Designing a nanobody against a bacterial four helix bundle protein

The target, a four helix bundle protein from bacteria: MNLEELEVYQLSMEFGENIWNIVAKWNYFEKDTVGKQLVKSADSIAANLSEGFGRYFYKENRQFCYYSRGSLFEARTWITKAHNRKLINENDFNKFIESLDYIGKKLNNYIKSIGKNQ

The starting nanobody: EVQLVESGGGLVQAGGSLRLSCAASGRTDSIVLVGWFRQAPGKERTFVARILWSFGSTYYADSVKGRFTISRDNAKNTVYLQMNSLKPEDTAIYYCAAASKDSDGDGYDYWGQGTQVTVSS

Backbone model:
Amino acid sequence: MNLEELEVYQLSMEFGENIWNIVAKWNYFEKDTVGKQLVKSADSIAANLSEGFGRYFYKENRQFCYYSRGSLFEARTWITKAHNRKLINENDFNKFIESLDYIGKKLNNYIKSIGKNQ
Amino acid sequence: EVQLVESGGGLVQAGGSLRLSCAASGRTDSIVLVGWFRQAPGKERTFVARILWSFGSTYYADSVKGRFTISRDNAKNTVYLQMNSLKPEDTAIYYCAAASKDSDGDGYDYWGQGTQVTVSS
């Protein structure tokens, strides 16, 4: 299995693109404050998964998956702040939260699978 | 509960087109994504394409990329698979499947009955 076939990676990459597309429409102040943090944390979900996937040892892979999960919760915080500050409407907010919840479930299942049936 | 009903299958000549429909009913607010799978005679079910319910982001198997298009009609709770430039190797039973936000995230929770697509040379 290569990295691009890993479903949690696919979903995380798509999440990052969706966040980028929303933030790209914001004004400079919004981008330079909330936008920076949101894009960074959103992209880190997939970035940490890919780094762990490249590790030889299962324990290292799991550790980067934990970092990915940390980034997932950070992204949730920045999405919530963006919503509270009226940068994301209610419909988009709900879509992003649902996406993060599903990615979180996939990530937890992937973590459980590391080192099994190997 | 989510129910899925496929339609639009049939017999078509190579190079032709078909549009499959997957109508979702029941707790459609729980759907996270919808996928199309196919099973040729004597082979395992294989992935074709999927679409994220909310954002509409798509992903395709390499074998169909550029020929098939998955889309969603937001008003009708229906997902479509437009199949162009059909080949005899596309002959299969095509299944619609949905993953729900209430699942444990382990695959697709709901499956349709399937619709036969036959591509003659």

The site spans two helical stretches of the target, one around Q10, E14 and N18, the other from K95 to N109. The nanobody's CDR1 loop rests on target Y102, CDR2 reaches across both stretches, and CDR3 runs along the second, largely through backbone hydrogen bonds. All structures and binding effects here are computed rather than measured, and may be mistaken.

Residues are numbered sequentially along each chain, not by an antibody scheme, and belong to the nanobody unless marked as the target's. Each variant is made from, and compared with, the best design so far, called the parent.

1. The first variant combines L33->M in CDR1 with S103->D in CDR3. L33 lies against target Y102, and the backbone of S103 hydrogen bonds to target K105. The pair is predicted to be harmful and is dropped. The variant cannot be placed reliably on the target, so its contacts offer no explanation, and neither change can be blamed alone.

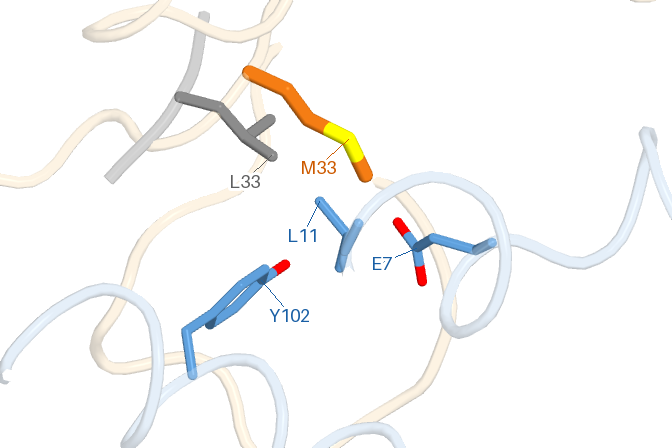
L33->M near target E7, L11 and Y102, with the old side chain in gray, the new one in orange and target residues in blue. Only one of the repeated predictions is pictured each time, with dashes for its possible hydrogen bonds; only those that persist from model to model count as bonds in the text.

2. S57->R and Y59->R alter CDR2, where S57 touches target E14 and Y59 rests on target Q10. This variant is a far poorer predicted binder, and the parent stays. No dependable binding arrangement emerges. Although arginine could complement the nearby glutamate, two long side chains may crowd this surface, or the tyrosine ring may be missed.

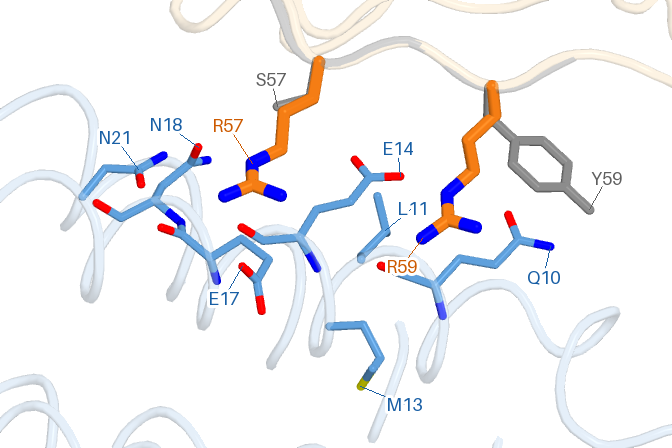
S57->R and Y59->R, laid onto the parent's pose, near target Q10, E14 and N18.

3. L33->I swaps the leucine against target Y102 for its isomer. The change is predicted to be neutral and is not adopted. Isoleucine meets the same tyrosine, suggesting that this hydrophobic contact accepts either branching pattern.

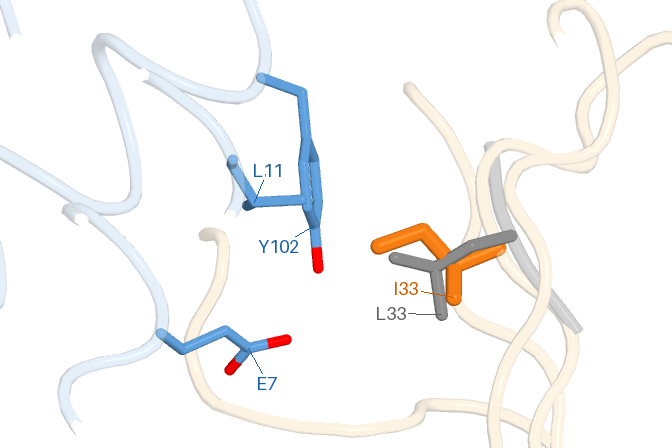
L33->I beside target E7, L11 and Y102.

4. L52->N replaces a CDR2 leucine that only grazes target L11 and E14. The modelled interaction gets much stronger, and the variant becomes the parent. Asparagine itself makes just as little contact, but R50 gains a hydrogen bond to target Q10, S57 gains one to target E14, and F55 settles against target S99. A compact polar residue probably lets the surrounding loop fit better around the glutamate.

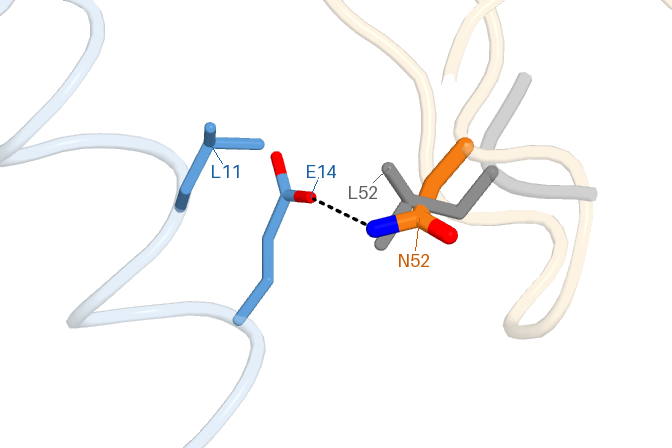
L52->N beside target L11 and E14.

5. K101->G removes the side chain of a CDR3 residue that forms a salt bridge with target E98 and a backbone hydrogen bond to target K105. The change is predicted to be harmless, but the parent is retained. Glycine scarcely reaches either partner, and backbone bonds from the loop to target K106 and N109 disappear. In exchange, the backbones of G105 and D106 bond to target K105 and Y102 respectively, and A99 contacts target Y102. This rearrangement may offset the losses.

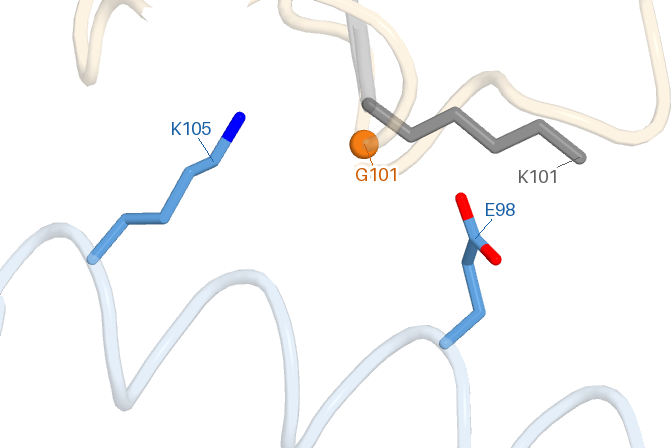
K101->G beside target E98 and K105.

6. N52->Y puts an aromatic ring where asparagine lightly brushes target L11 and E14. It is predicted to be strongly deleterious, so N52 stays. Tyrosine contacts target L11 and S99 and hydrogen bonds to the latter, while S54 gains a bond to target E98. However, F55 loses its contact with target S99. The ring may make its own contacts at the expense of the loop's overall fit.

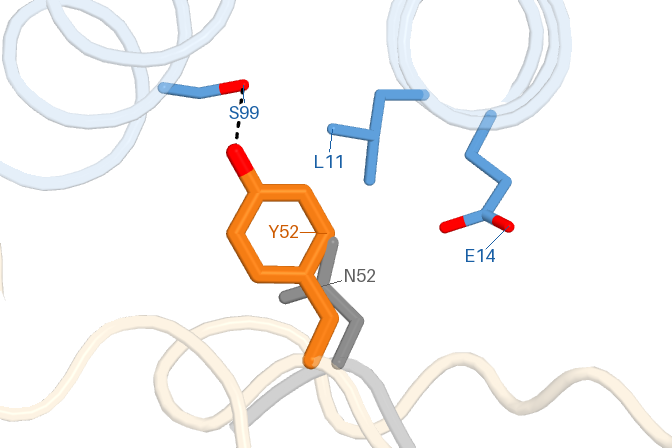
N52->Y among target L11, E14 and S99.

7. V32->I and S57->D come together. V32, in CDR1, touches target Y102, while S57 lies against target E14 and hydrogen bonds to it. The variant is a better predicted binder, and both changes are carried forward. I32 keeps the tyrosine contact, and D57 hydrogen bonds to target N18, though it brings a like charge close to target E14 and F55 slips off target S99. The new bond or the larger hydrophobic side chain may outweigh these costs, but their contributions cannot be separated.

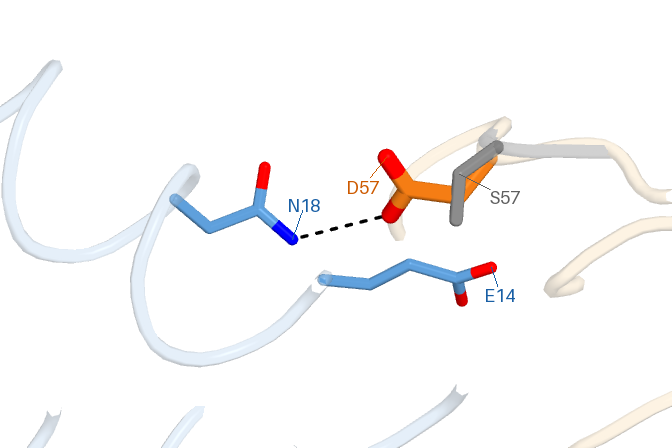
S57->D beside target E14 and N18.

8. F55->N is paired with D104->F. The F55 ring sits against target N18, K95 and F96, and the backbone of D104 bonds to target N109. Together the changes are predicted to be very harmful, and both are discarded. The variant's position on the target is uncertain. Losing a ring that bridges both helices is a plausible cause, although added bulk in CDR3 could also matter.

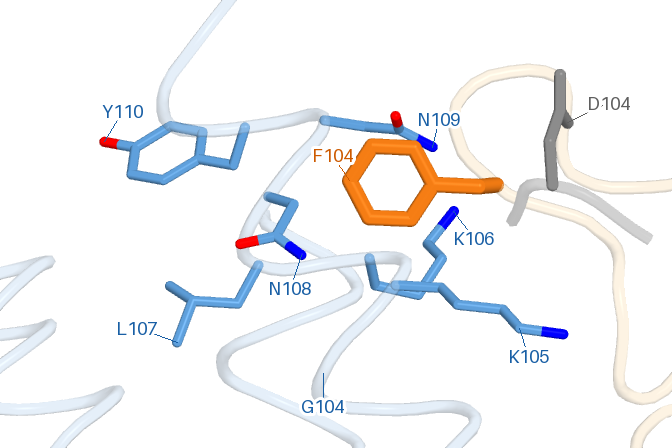
D104->F, laid onto the parent's pose, near target K105, K106 and N109.

9. R50->Q replaces the CDR2 arginine that forms a salt bridge with target E14 and a hydrogen bond to target Q10. The modelled interaction gets much weaker, and R50 is kept. This single change leaves no convincing model of the complex. Glutamine can hydrogen bond but is shorter and uncharged, so arginine's reach, its charge or both appear important.

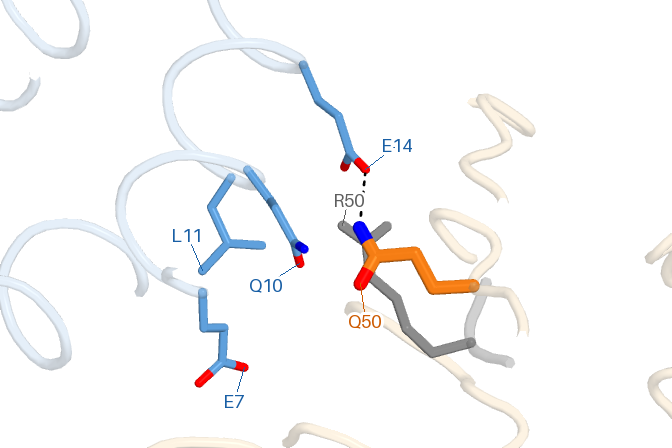
R50->Q near target E7, Q10, L11 and E14.

10. R50->K is combined with G105->T. R50 engages target Q10 and E14, while the backbone of G105 bonds to target K106 and N109. The result is a far poorer predicted binder, which is set aside. Its contacts cannot be assigned with confidence. Lysine keeps the charge but lacks arginine's flat hydrogen bonding group, and threonine restricts a backbone that glycine leaves flexible. Either could be responsible.

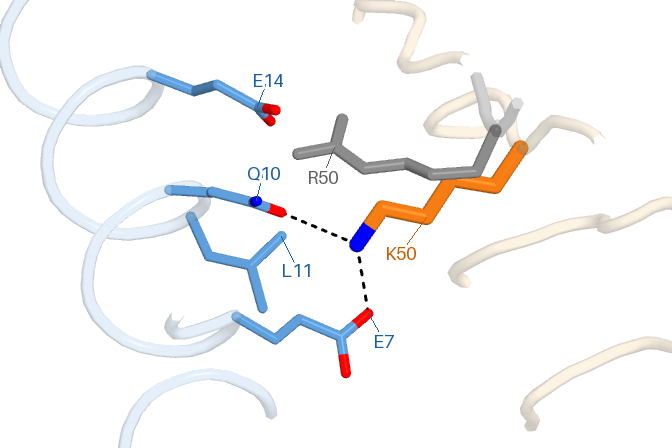
R50->K near target E7, Q10, L11 and E14.

11. R50->K now accompanies S54->T, altering both the partner of target Q10 and E14 and a CDR2 serine that touches target K95. This pair is predicted to be highly deleterious, and the parent stands. Again no reliable placement is found. Suspicion falls on the lysine shared with the previous variant, though neither variant tests it alone.

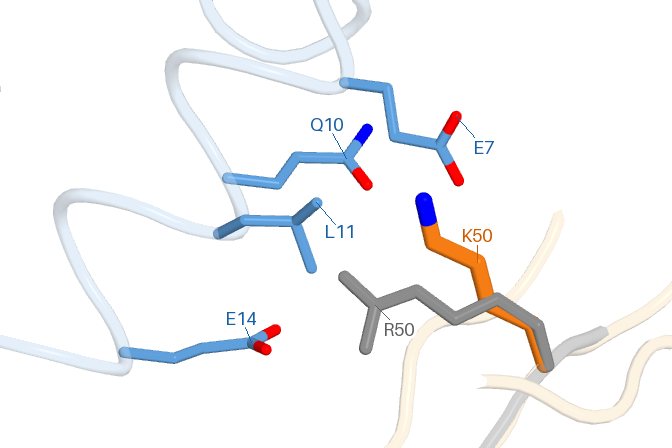
R50->K, laid onto the parent's pose, near target E7, Q10, L11 and E14.

12. S54->L puts a larger, nonpolar side chain in place of the serine against target K95. The change is predicted to be beneficial and joins the parent. Leucine lies against target E98 and S99, N52 gains a hydrogen bond to target E14, and F55 regains target S99. Leucine probably fills space along the helix and helps seat the rest of CDR2.

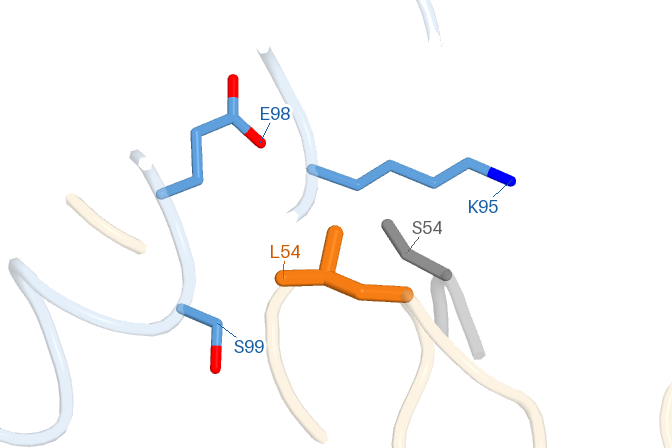
S54->L beside target K95, E98 and S99.

13. N52->D turns the amide that now hydrogen bonds to target E14 into a carboxylate. The modelled interaction weakens sharply, so the change is rejected. Aspartate has nearly the same shape but cannot donate that bond, and its charge sits close to the glutamate, making repulsion the likely cause. L33 also loses contact with target L11, and F55 with target S99, although the L54 backbone gains a bond to target K95.

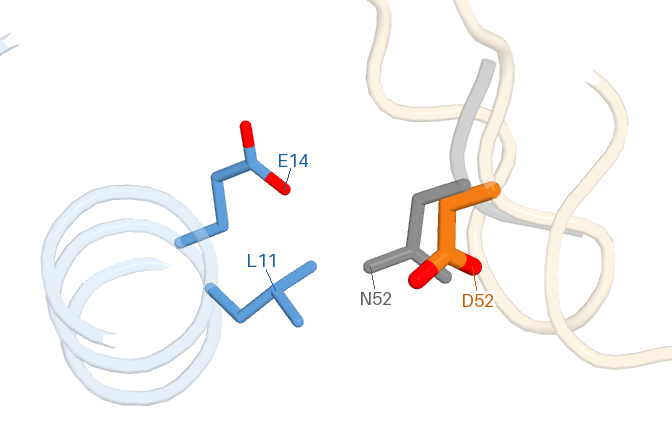
N52->D beside target L11 and E14.

14. R50->T and T58->R shift an arginine within CDR2. R50 bonds to target Q10 and E14, whereas T58 only skims that glutamate. The combination is predicted to be severely harmful and is not kept. With no trustworthy structure, the cause is uncertain, but an arginine at 58 apparently cannot stand in for one at 50.

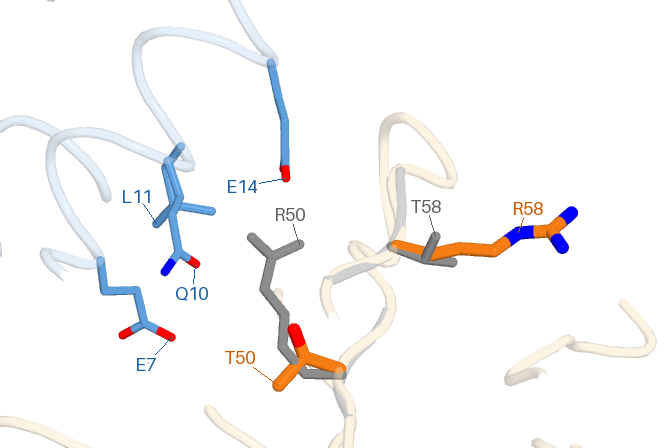
R50->T and T58->R, laid onto the parent's pose, near target E7, Q10, L11 and E14.

15. N52->Y is tried in the current parent, where leucine occupies position 54 and N52 hydrogen bonds to target E14. The variant is a much poorer predicted binder, and asparagine remains. Tyrosine trades that bond for packing and a hydrogen bond at target S99. Both L54 and F55 lose their contact with this serine, and L33 parts from target L11. As before, the ring seems to displace its neighbors.

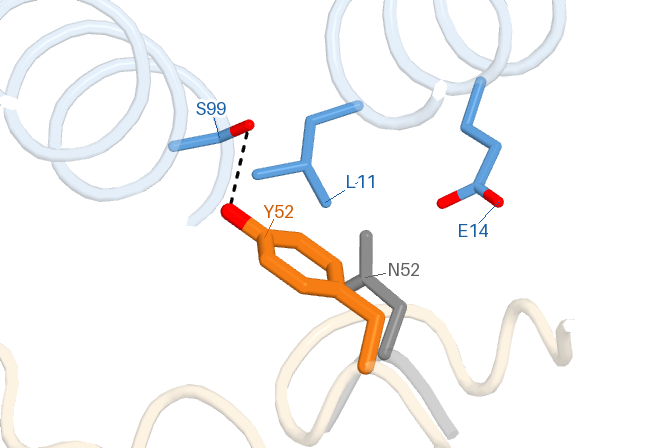
N52->Y among target L11, E14 and S99.

16. D104->S removes a negative charge from a CDR3 residue whose backbone bonds to target N109. The predicted effect is neutral, and the parent is unchanged. Serine preserves the bond, which may explain why the side chain matters little. New hydrogen bonds from D106 to target N109 and from Y108 to target E7 bring no evident advantage.

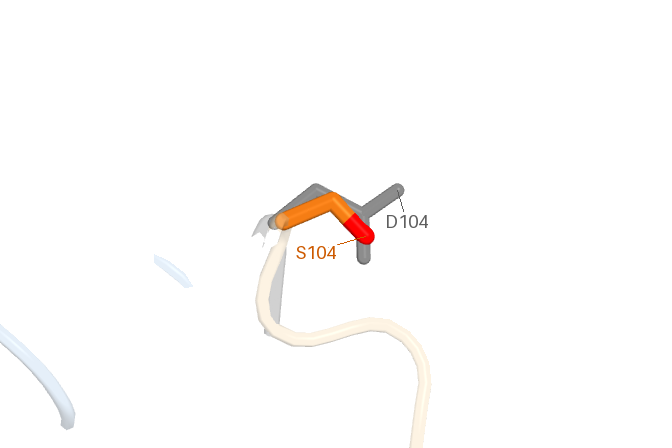
D104->S, with no target residue close enough to be drawn.

17. K101->Y and G107->W introduce aromatic rings into CDR3. K101 pairs with target E98 and bonds through its backbone to target K105, while G107 makes only glancing contact with target Y102 and K106. The modelled interaction becomes far weaker, and neither change is retained. The variant has no well defined position on the target. Since glycine is tolerated at 101, added bulk or lost flexibility at 107 is a likelier cause than the missing salt bridge.

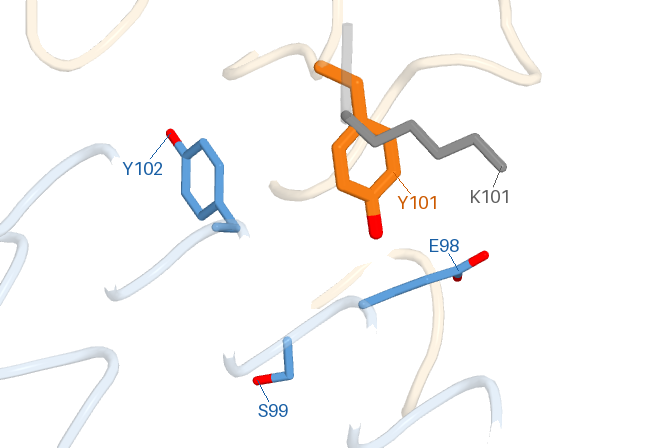
K101->Y near target E98, S99 and Y102.

18. K101->R substitutes another positive residue for the lysine that engages target E98 and K105. The change is predicted to be harmless, without a clear gain, so lysine stays. Arginine keeps the salt bridge and backbone bond. It also packs against target E98, as does I32, and Y108 bonds to target E7. With glycine, lysine and arginine faring alike, this side chain seems to contribute little overall.

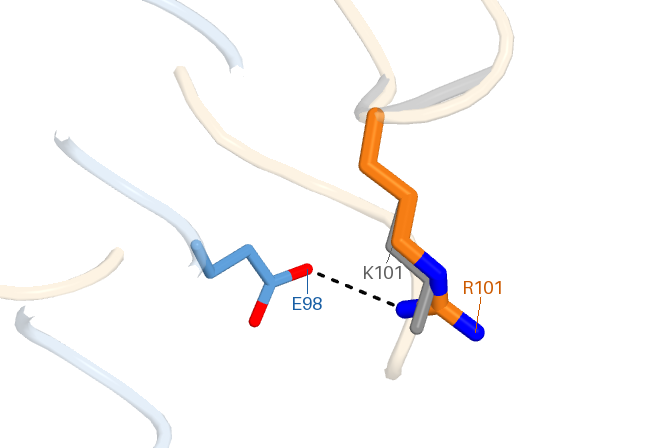
K101->R beside target E98.

The best design is variant 12, which carries V32->I, L52->N, S54->L and S57->D. It is a far better predicted binder than the starting nanobody, and its interface is modelled with confidence.

Its sequence is: EVQLVESGGGLVQAGGSLRLSCAASGRTDSIILVGWFRQAPGKERTFVARINWLFGDTYYADSVKGRFTISRDNAKNTVYLQMNSLKPEDTAIYYCAAASKDSDGDGYDYWGQGTQVTVSS

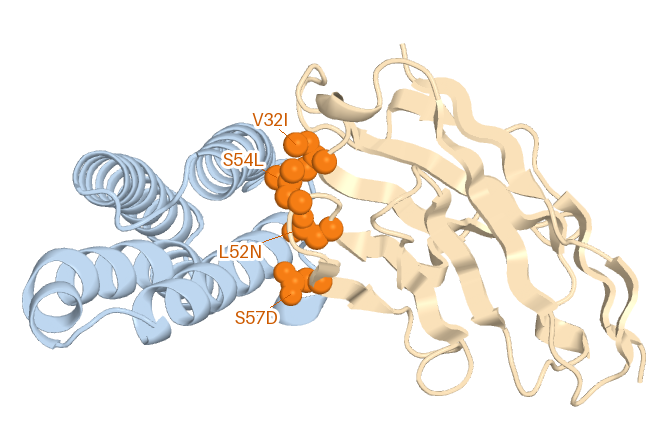
The whole final complex, with the target in pale blue, the nanobody in pale orange and side chains that differ from the start as orange spheres.

Against this target, the predictions favor a CDR2 fitted closely around target E14. Position 50 calls for arginine, which reaches both target E14 and Q10, and every variant lacking it is a far poorer predicted binder. Position 52 is best served by compact, uncharged, polar asparagine, in preference to leucine, tyrosine or aspartate. Leucine suits position 54 better than serine, lying against target E98 and S99. The best design also keeps aromatic F55 across the two helices and Y59 on target Q10, although neither is tested alone.

In CDR1, the models favor aliphatic side chains at 32 and 33 against target Y102, with leucine or isoleucine acceptable at 33. I32 is supported only together with D57, which hydrogen bonds to target N18. CDR3 holds target K105, K106 and N109 through its backbone, and tolerates glycine or arginine at 101 and serine at 104.

The predictions argue most clearly against replacing R50 or placing a bulky ring or negative charge at 52. On the weaker evidence of paired changes, they also discourage adding large aromatic residues to CDR3, replacing its G105 or G107, putting arginines at 57 and 59, and combining M33 with D103.